Target, large ribosomal subunit protein eL31 from a Candidatus Lokiarchaeota archaeon: MDERIYTVPLRKVYWTGSKRKRANRAVKEVKQFVDRHMKPDFLLIEQEVNQKIWSRGIEKPPRKLRIRATKNAENLVRVYLAEG

Starting antibody Fv: VH: DVQLQESGPSLVKPSQTLSLTCSVTGDSITNGPWSWIRKFPGNRLEYMGYVSGSGRIYYNPSLKSRISITRDTSKNQYYLDLNSVTTEDTATYYCANLEKGYWGQGTLVTVSA VL: DIVLTQSPATLSVTPGNSVSLSCRASQSISKMLHWYQQKSHESPRLLIKYASESASGIPSRFSGSGSGTDFTLSINSVETEDFGMYFCQQDYKSPVTFGGGTKLEIK

Structure prediction before any mutation:
Amino acid sequence: MDERIYTVPLRKVYWTGSKRKRANRAVKEVKQFVDRHMKPDFLLIEQEVNQKIWSRGIEKPPRKLRIRATKNAENLVRVYLAEG
Amino acid sequence: DVQLQESGPSLVKPSQTLSLTCSVTGDSITNGPWSWIRKFPGNRLEYMGYVSGSGRIYYNPSLKSRISITRDTSKNQYYLDLNSVTTEDTATYYCANLEKGYWGQGTLVTVSA
Amino acid sequence: DIVLTQSPATLSVTPGNSVSLSCRASQSISKMLHWYQQKSHESPRLLIKYASESASGIPSRFSGSGSGTDFTLSINSVETEDFGMYFCQQDYKSPVTFGGGTKLEIK
């Protein structure tokens, strides 16, 4: 099993594209970040991560996000919110 | 509700190929890994392998070149082929999604001359 | 492969009493240990995931504890529907492996 803590930069979702889709792009960026770094066969973003990204509404996702990601024996990666 | 149903022959002769189908209803097989697990007489469980939501596969090295797991997303089914069986392959075969806790009812396959 | 050793092999209990079932891993598996119940002629039922998290719809009398190599499933006030086989399972390292099981039977 592999467990990693990352700080995912999300500032670029503010630079281009519609502000009405920023939270969607932030979720996508978290997924792409984890896909690149851990190469899962299946990826699950836990509800707490999604809630944090949307907590200030669709136009104001966090500029960075600390996550904890775990990979199991079926190459399934789960992404949790890291405290801090 | 999600249901998994194994189907296939209950009797297979030695040296033949054991072929089973798992039919999934209530969820898409593109959602997560889907596995085959068998239970031998005497209650020993063996994980055989998985196919992922994207179609990637894993086989337990203990089964090496004898096993094949495939899927058909249009039918929402996935499949087990086990080649060159012997009486030691007699077991109850389950399809499962371990992450979600889904298991089929199991199908007993007997390998006998 | 990671070996999971369950003890005891058989546990006899009078309904209403509490029991503990042991699962020991051959190497550290962190909290990647899951517990199943399997009654005769039924498929396995997930009880506890990640050592201590209750699965959906599981009665509160089932609880799990442990980390690393030593894990325990506890059943407080055993009910008659609880008799059957209990397996632990790890998904820390490939391949996924299962314990040999503990049979819980009426005393």

The site spans strand residues F42, L43, L44, N72, N75, L76 and R78, loop residues M1, P40, D41, A73 and E74, and D35 on a helix. Binder residues carry H: (heavy) or L: (light), target residues have no prefix, and numbering is sequential along each chain. All structures and rankings are computed, and none has been checked by experiment. Each step mutates the reference, the best design so far.

The first step is H:Y50V + H:S52R + L:S30T + L:Y50F. In CDR-H2, H:Y50 hydrogen-bonds to D41 and the E74 backbone, and H:S52 rests against D41. L:S30 has no stable contact, and L:Y50 grazes R78. The variant ranks far lower, with no reliable binding mode. Valine cannot make the tyrosine's hydrogen bonds, a plausible but unisolated cause.

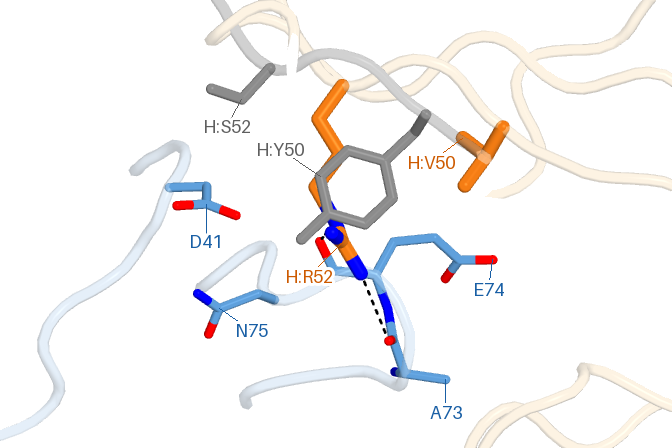
H:S52R and H:Y50V beside D41 and E74, with old side chains gray, new ones orange and target residues blue. These views use one predicted model apiece and draw its polar contacts as dashes; the text counts only contacts that most of the models share.

L:Y50K + L:Y92K replaces the tyrosine near R78 and a CDR-L3 tyrosine that lies against M1 and bonds to it backbone to backbone. This ranks lower. L:K92 forms a salt bridge with D2 but leaves M1, as does L:M32, while L:K50 puts positive charge beside R78. The new ion pair probably cannot repay the repulsion and lost packing.

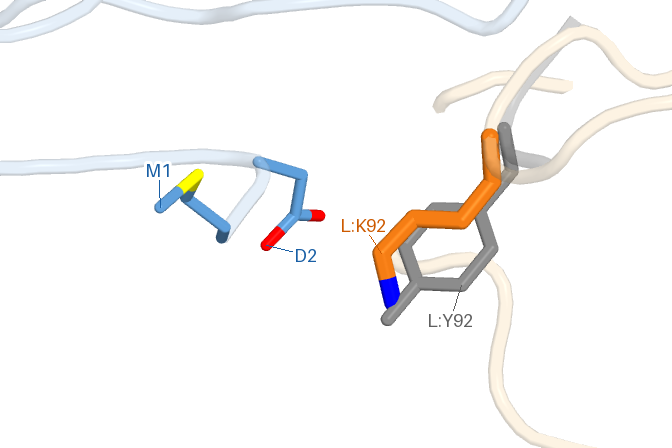
L:Y92K with M1 and D2.

In H:S35G + H:R56S + L:S30N + L:V96N, the substantial contact at stake is the salt bridge from H:R56 to D41. H:S35 and L:V96 only brush E74 (L:V96 also A73), and L:S30 sits clear. The ranking falls steeply, and the model finds no dependable placement. Leaving D41 without its countercharge may contribute.

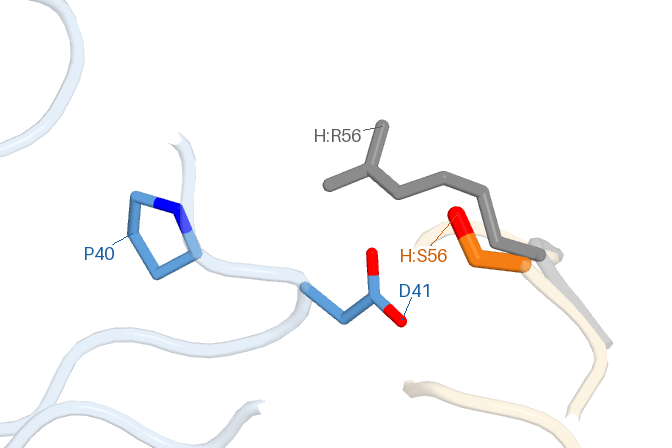
H:R56S overlaid on the reference pose, near P40 and D41.

H:E99Q + L:D91Y changes acids in both CDR3 loops. H:E99 lies on L44 and L76 and pairs with R78, while L:D91 hydrogen-bonds to N72 and, through its backbone, to A73. The result ranks lower. H:Q99 keeps the leucines and bonds to N72, L:Y91 keeps A73 and bonds to E74, and R78 pairs with L:E53 instead. However, L:D91's bond to N72 is gone, as is H:Y50's to the E74 backbone, suggesting that the rearranged network fits less well.

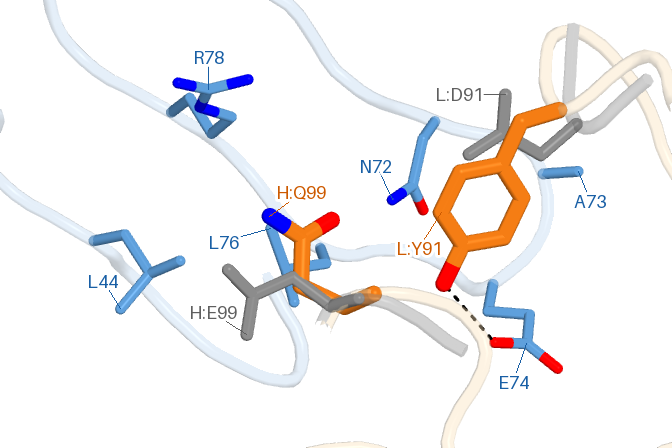
H:E99Q and L:D91Y among L44, N72, E74, L76 and R78.

Next comes H:N31E + L:S94L. H:N31 skims F42, and L:S94 hydrogen-bonds to the A73 backbone. This design ranks much lower. Both new side chains pack, H:E31 on F42 and L:L94 on A73, but H:Y50 loses its bond to D41, H:P33 leaves F42, and L:K49 approaches the like-charged R78. These indirect shifts may matter more than the local gains.

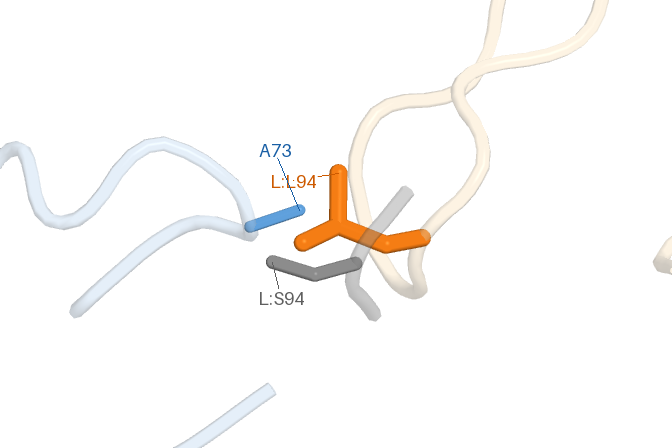
L:S94L next to A73.

L:D91R + L:V96Y enlarges the partner of N72 and A73, together with a valine at the edge of A73 and E74. It ranks far below the reference and yields no trustworthy complex. Positive charge near E74 might seem attractive, but the larger side chains may crowd this loop.

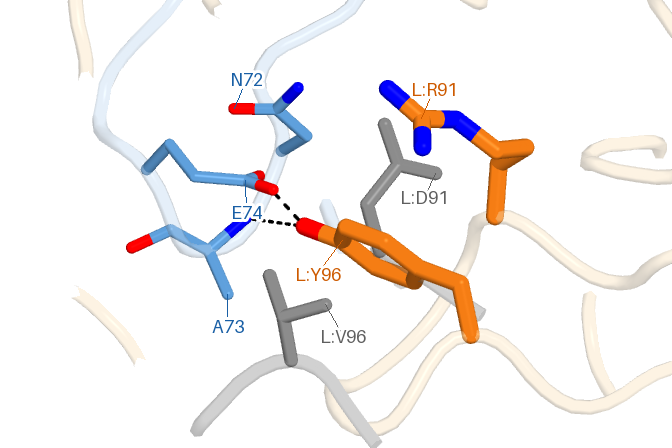
L:D91R and L:V96Y near N72, A73 and E74.

H:I29V + H:E99F alters a residue with no stable target contact and the glutamate spanning L44, L76 and R78. The ranking is essentially unchanged, and the reference stays. H:V29 remains out of contact, while H:F99 gives up the salt bridge and covers F42, L44 and L76. Packing on this hydrophobic patch apparently offsets the lost ion pair.

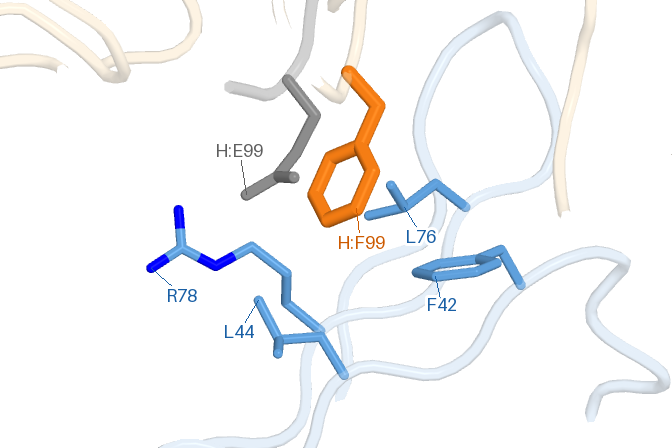
H:E99F with F42, L44, L76 and R78.

H:S35P + H:Y50W + L:D91K + L:K93R replaces the hydrogen-bonding H:Y50 and L:D91, along with marginal neighbors of E74 (H:S35) and of M1 and A73 (L:K93). A large drop in rank follows, with no credible pose. Tryptophan lacks the tyrosine hydroxyl, lysine reverses a charge, and proline may distort its strand. Any of these could be responsible.

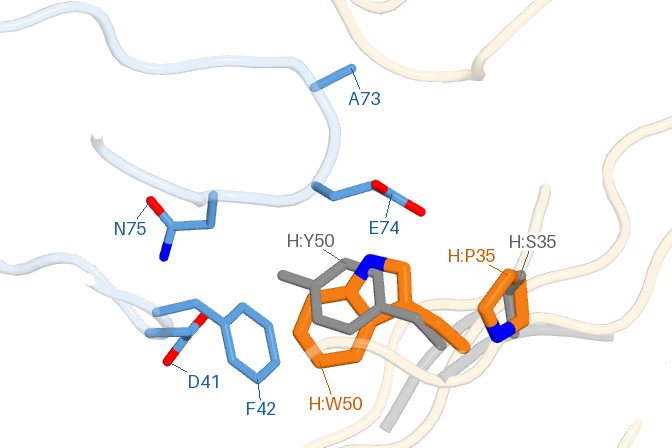
H:Y50W and H:S35P near D41, F42 and E74.

With L:M32F + L:K93V, the mutations fall on a CDR-L1 methionine touching M1 and N72 and on the peripheral lysine. The pair ranks lower. L:F32 packs against T70 and N72 but not M1, L:Y92 loses its backbone bond to M1, and L:K49 nears R78. L:V93 stays marginal. A looser hold on the target's N-terminus is a likely cost.

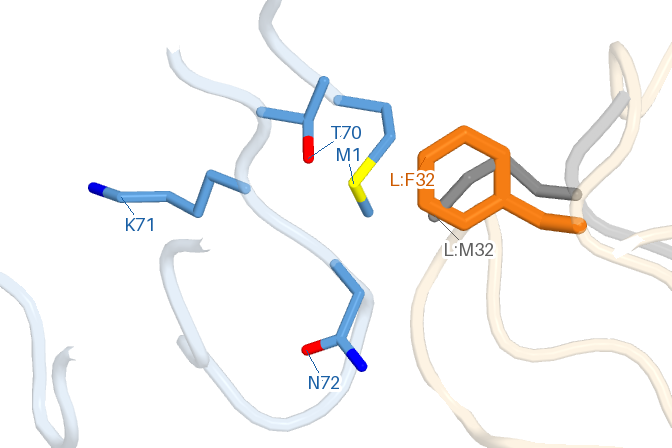
L:M32F among M1, T70, K71 and N72.

H:G32W + H:R56T + L:M32I + L:V96R changes a glycine bordering F42, the arginine paired with D41, the methionine on M1 and N72, and the valine near A73 and E74. The variant lands far lower and cannot be placed with confidence. Loss of the D41 salt bridge is again a suspect, as is the added bulk.

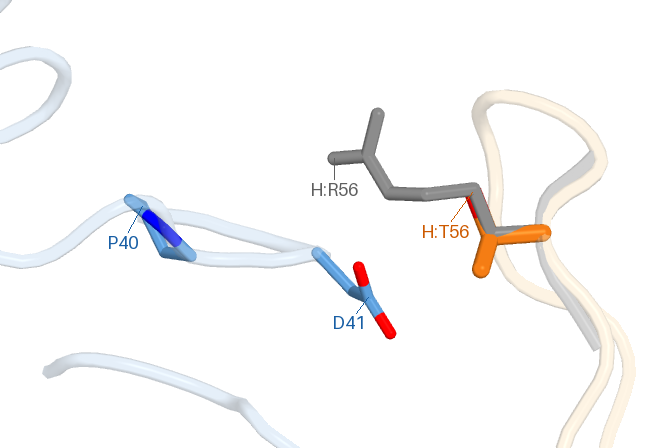
H:R56T superimposed on the reference pose, beside P40 and D41.

H:T30M + H:P33V lies within CDR-H1, where H:T30 grazes F42 and H:P33 sits on F42, E74 and L76. It ranks higher and becomes the reference. H:M30 stays peripheral, and H:V33 keeps E74 and L76 but releases F42. The gains appear in CDR-H2: H:S52 and H:S54 now hydrogen-bond to the D41 backbone, and H:Y50 packs against D41. Removing proline may let the heavy chain settle closer, though neither mutation is tested alone. L:S94's bond to A73 disappears, so it seems dispensable.

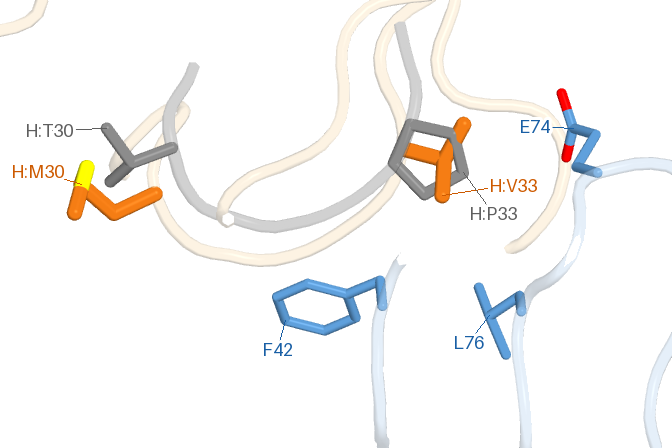
H:P33V and H:T30M with F42, E74 and L76.

On that background comes H:N31V + H:G32S + H:S54R + L:Y92W. H:N31 and H:G32 make only slight contact with F42, H:S54 bonds to the D41 backbone, and L:Y92 holds M1. This ranks higher, and all four mutations carry forward. H:R54 forms a salt bridge with D35, bonds to the P40 backbone and lies against F42, which H:V31 also covers. H:S32 remains marginal, L:W92 preserves the M1 contacts, and H:L98 now meets E74. Arginine's long stem and charged tip plausibly suit an aromatic ring with an acid nearby, but the credit belongs to the set.

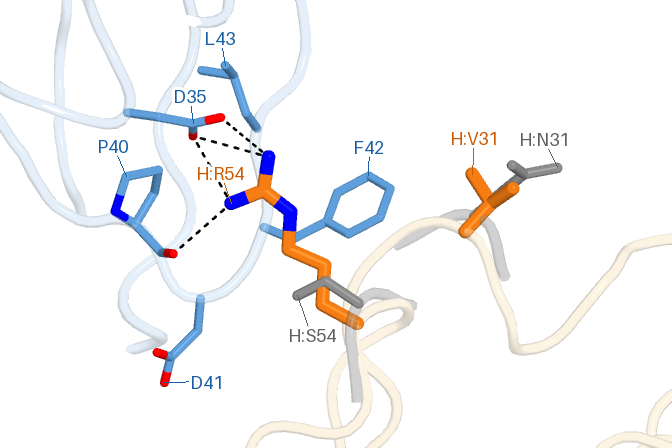
H:S54R and H:N31V with D35, P40, D41 and F42.

H:L98V + L:D91L shortens the leucine on E74 and makes the partner of N72 and A73 nonpolar. The design ranks lower than the new reference. Both replacements touch E74, and the A73 backbone bond survives, but the hydrogen bond to N72 is lost and H:E99 lifts off L44 and L76. Either loss could explain the decline.

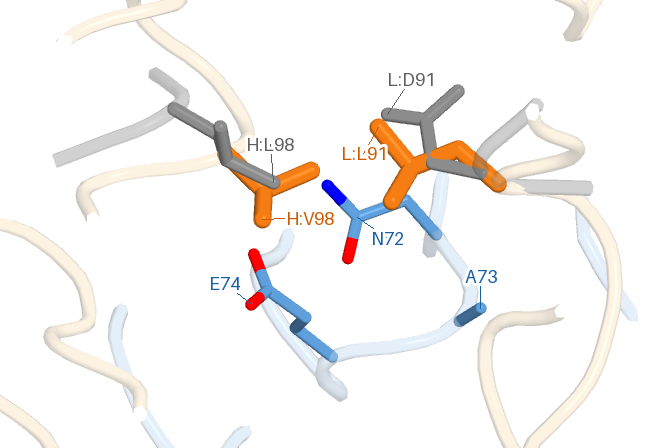
L:D91L and H:L98V beside N72, A73 and E74.

H:S32L + H:Y50P replaces the serine bordering F42 and the tyrosine bridging D41 and E74. Its rank is far lower. H:L32 reaches L44 and L76, but H:P50 makes no lasting contact, and H:S52 loses its bond to the D41 backbone. Extra hydrophobic contact seems a poor substitute for this polar network.

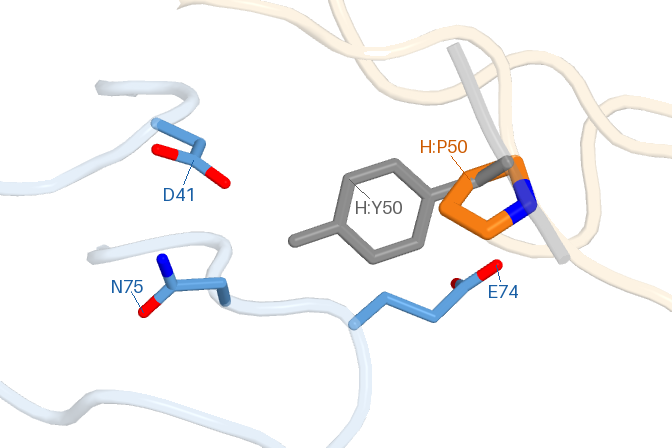
H:Y50P with D41, E74 and N75.

In H:V31I + H:Y50D + H:G53M + L:D91Y, H:V31 starts on F42 with H:G53 at its edge, H:Y50 on D41 and E74, and L:D91 on N72 and A73. The combination ranks much lower, with no convincing binding mode. Aspartate between two target acids would be expected to repel them, although the other mutations may also contribute.

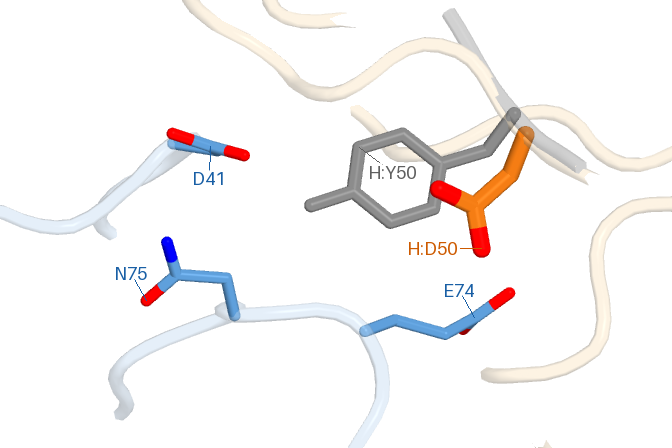
H:Y50D overlaid on the reference pose, near D41, E74 and N75.

H:S32W + H:R54F puts aromatics in place of the serine near F42 and the arginine engaging D35, P40 and F42. It ranks lower. H:W32 packs on L44, which H:E99 vacates, and H:F54 lies against D41, F42 and L43. The ring cannot replace the D35 salt bridge or the P40 hydrogen bond, which probably outweigh the added packing.

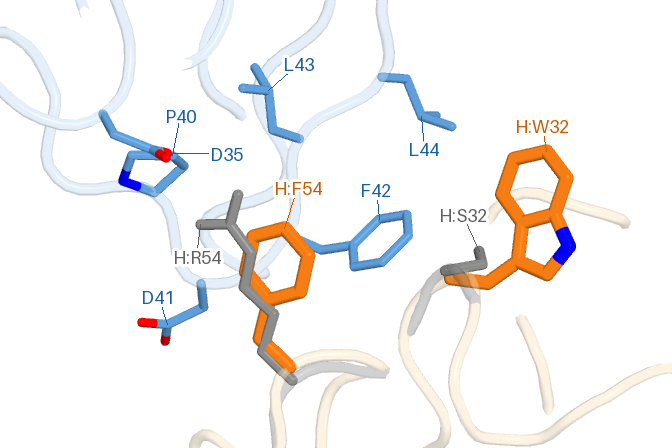
H:R54F and H:S32W with D35, P40, F42, L43 and L44.

The best design carries H:T30M + H:N31V + H:G32S + H:P33V + H:S54R + L:Y92W. It ranks far higher than the start, with a confidently predicted interface.

Final sequence: VH: DVQLQESGPSLVKPSQTLSLTCSVTGDSIMVSVWSWIRKFPGNRLEYMGYVSGRGRIYYNPSLKSRISITRDTSKNQYYLDLNSVTTEDTATYYCANLEKGYWGQGTLVTVSA VL: DIVLTQSPATLSVTPGNSVSLSCRASQSISKMLHWYQQKSHESPRLLIKYASESASGIPSRFSGSGSGTDFTLSINSVETEDFGMYFCQQDWKSPVTFGGGTKLEIK

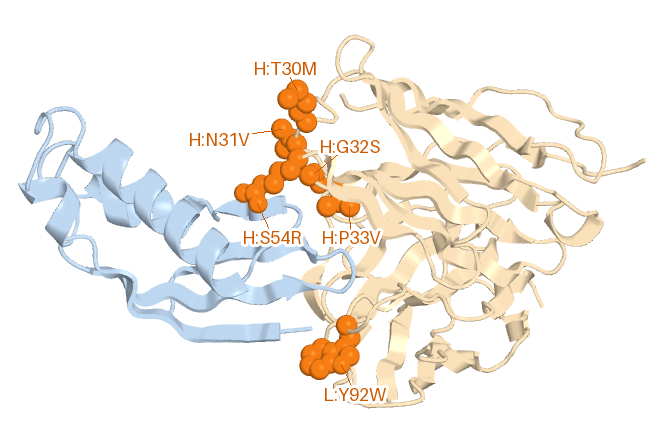
The final complex, with the target pale blue, the binder pale orange and side chains changed from the start as orange spheres.

The predictions favor a heavy chain that meets the target's acids with hydrogen-bond donors and positive charge: H:Y47 at E74, H:Y50 between D41 and E74, H:S52 and H:R56 at D41, and H:R54 reaching D35. Around F42, L44 and L76 they favor modest nonpolar side chains, H:V31 and H:V33, while H:99 accepts either glutamate paired with R78 or phenylalanine on the patch. On the light chain, they favor aspartate at L:91 for N72, and L:M32 with an aromatic at L:92 for M1.

The predictions argue against replacing H:Y50, H:R56 or L:D91, adding bulk at H:32, placing lysine near R78, or trading polar contacts for packing alone. Every step changes several residues at once, so these preferences are inferred from patterns across variants.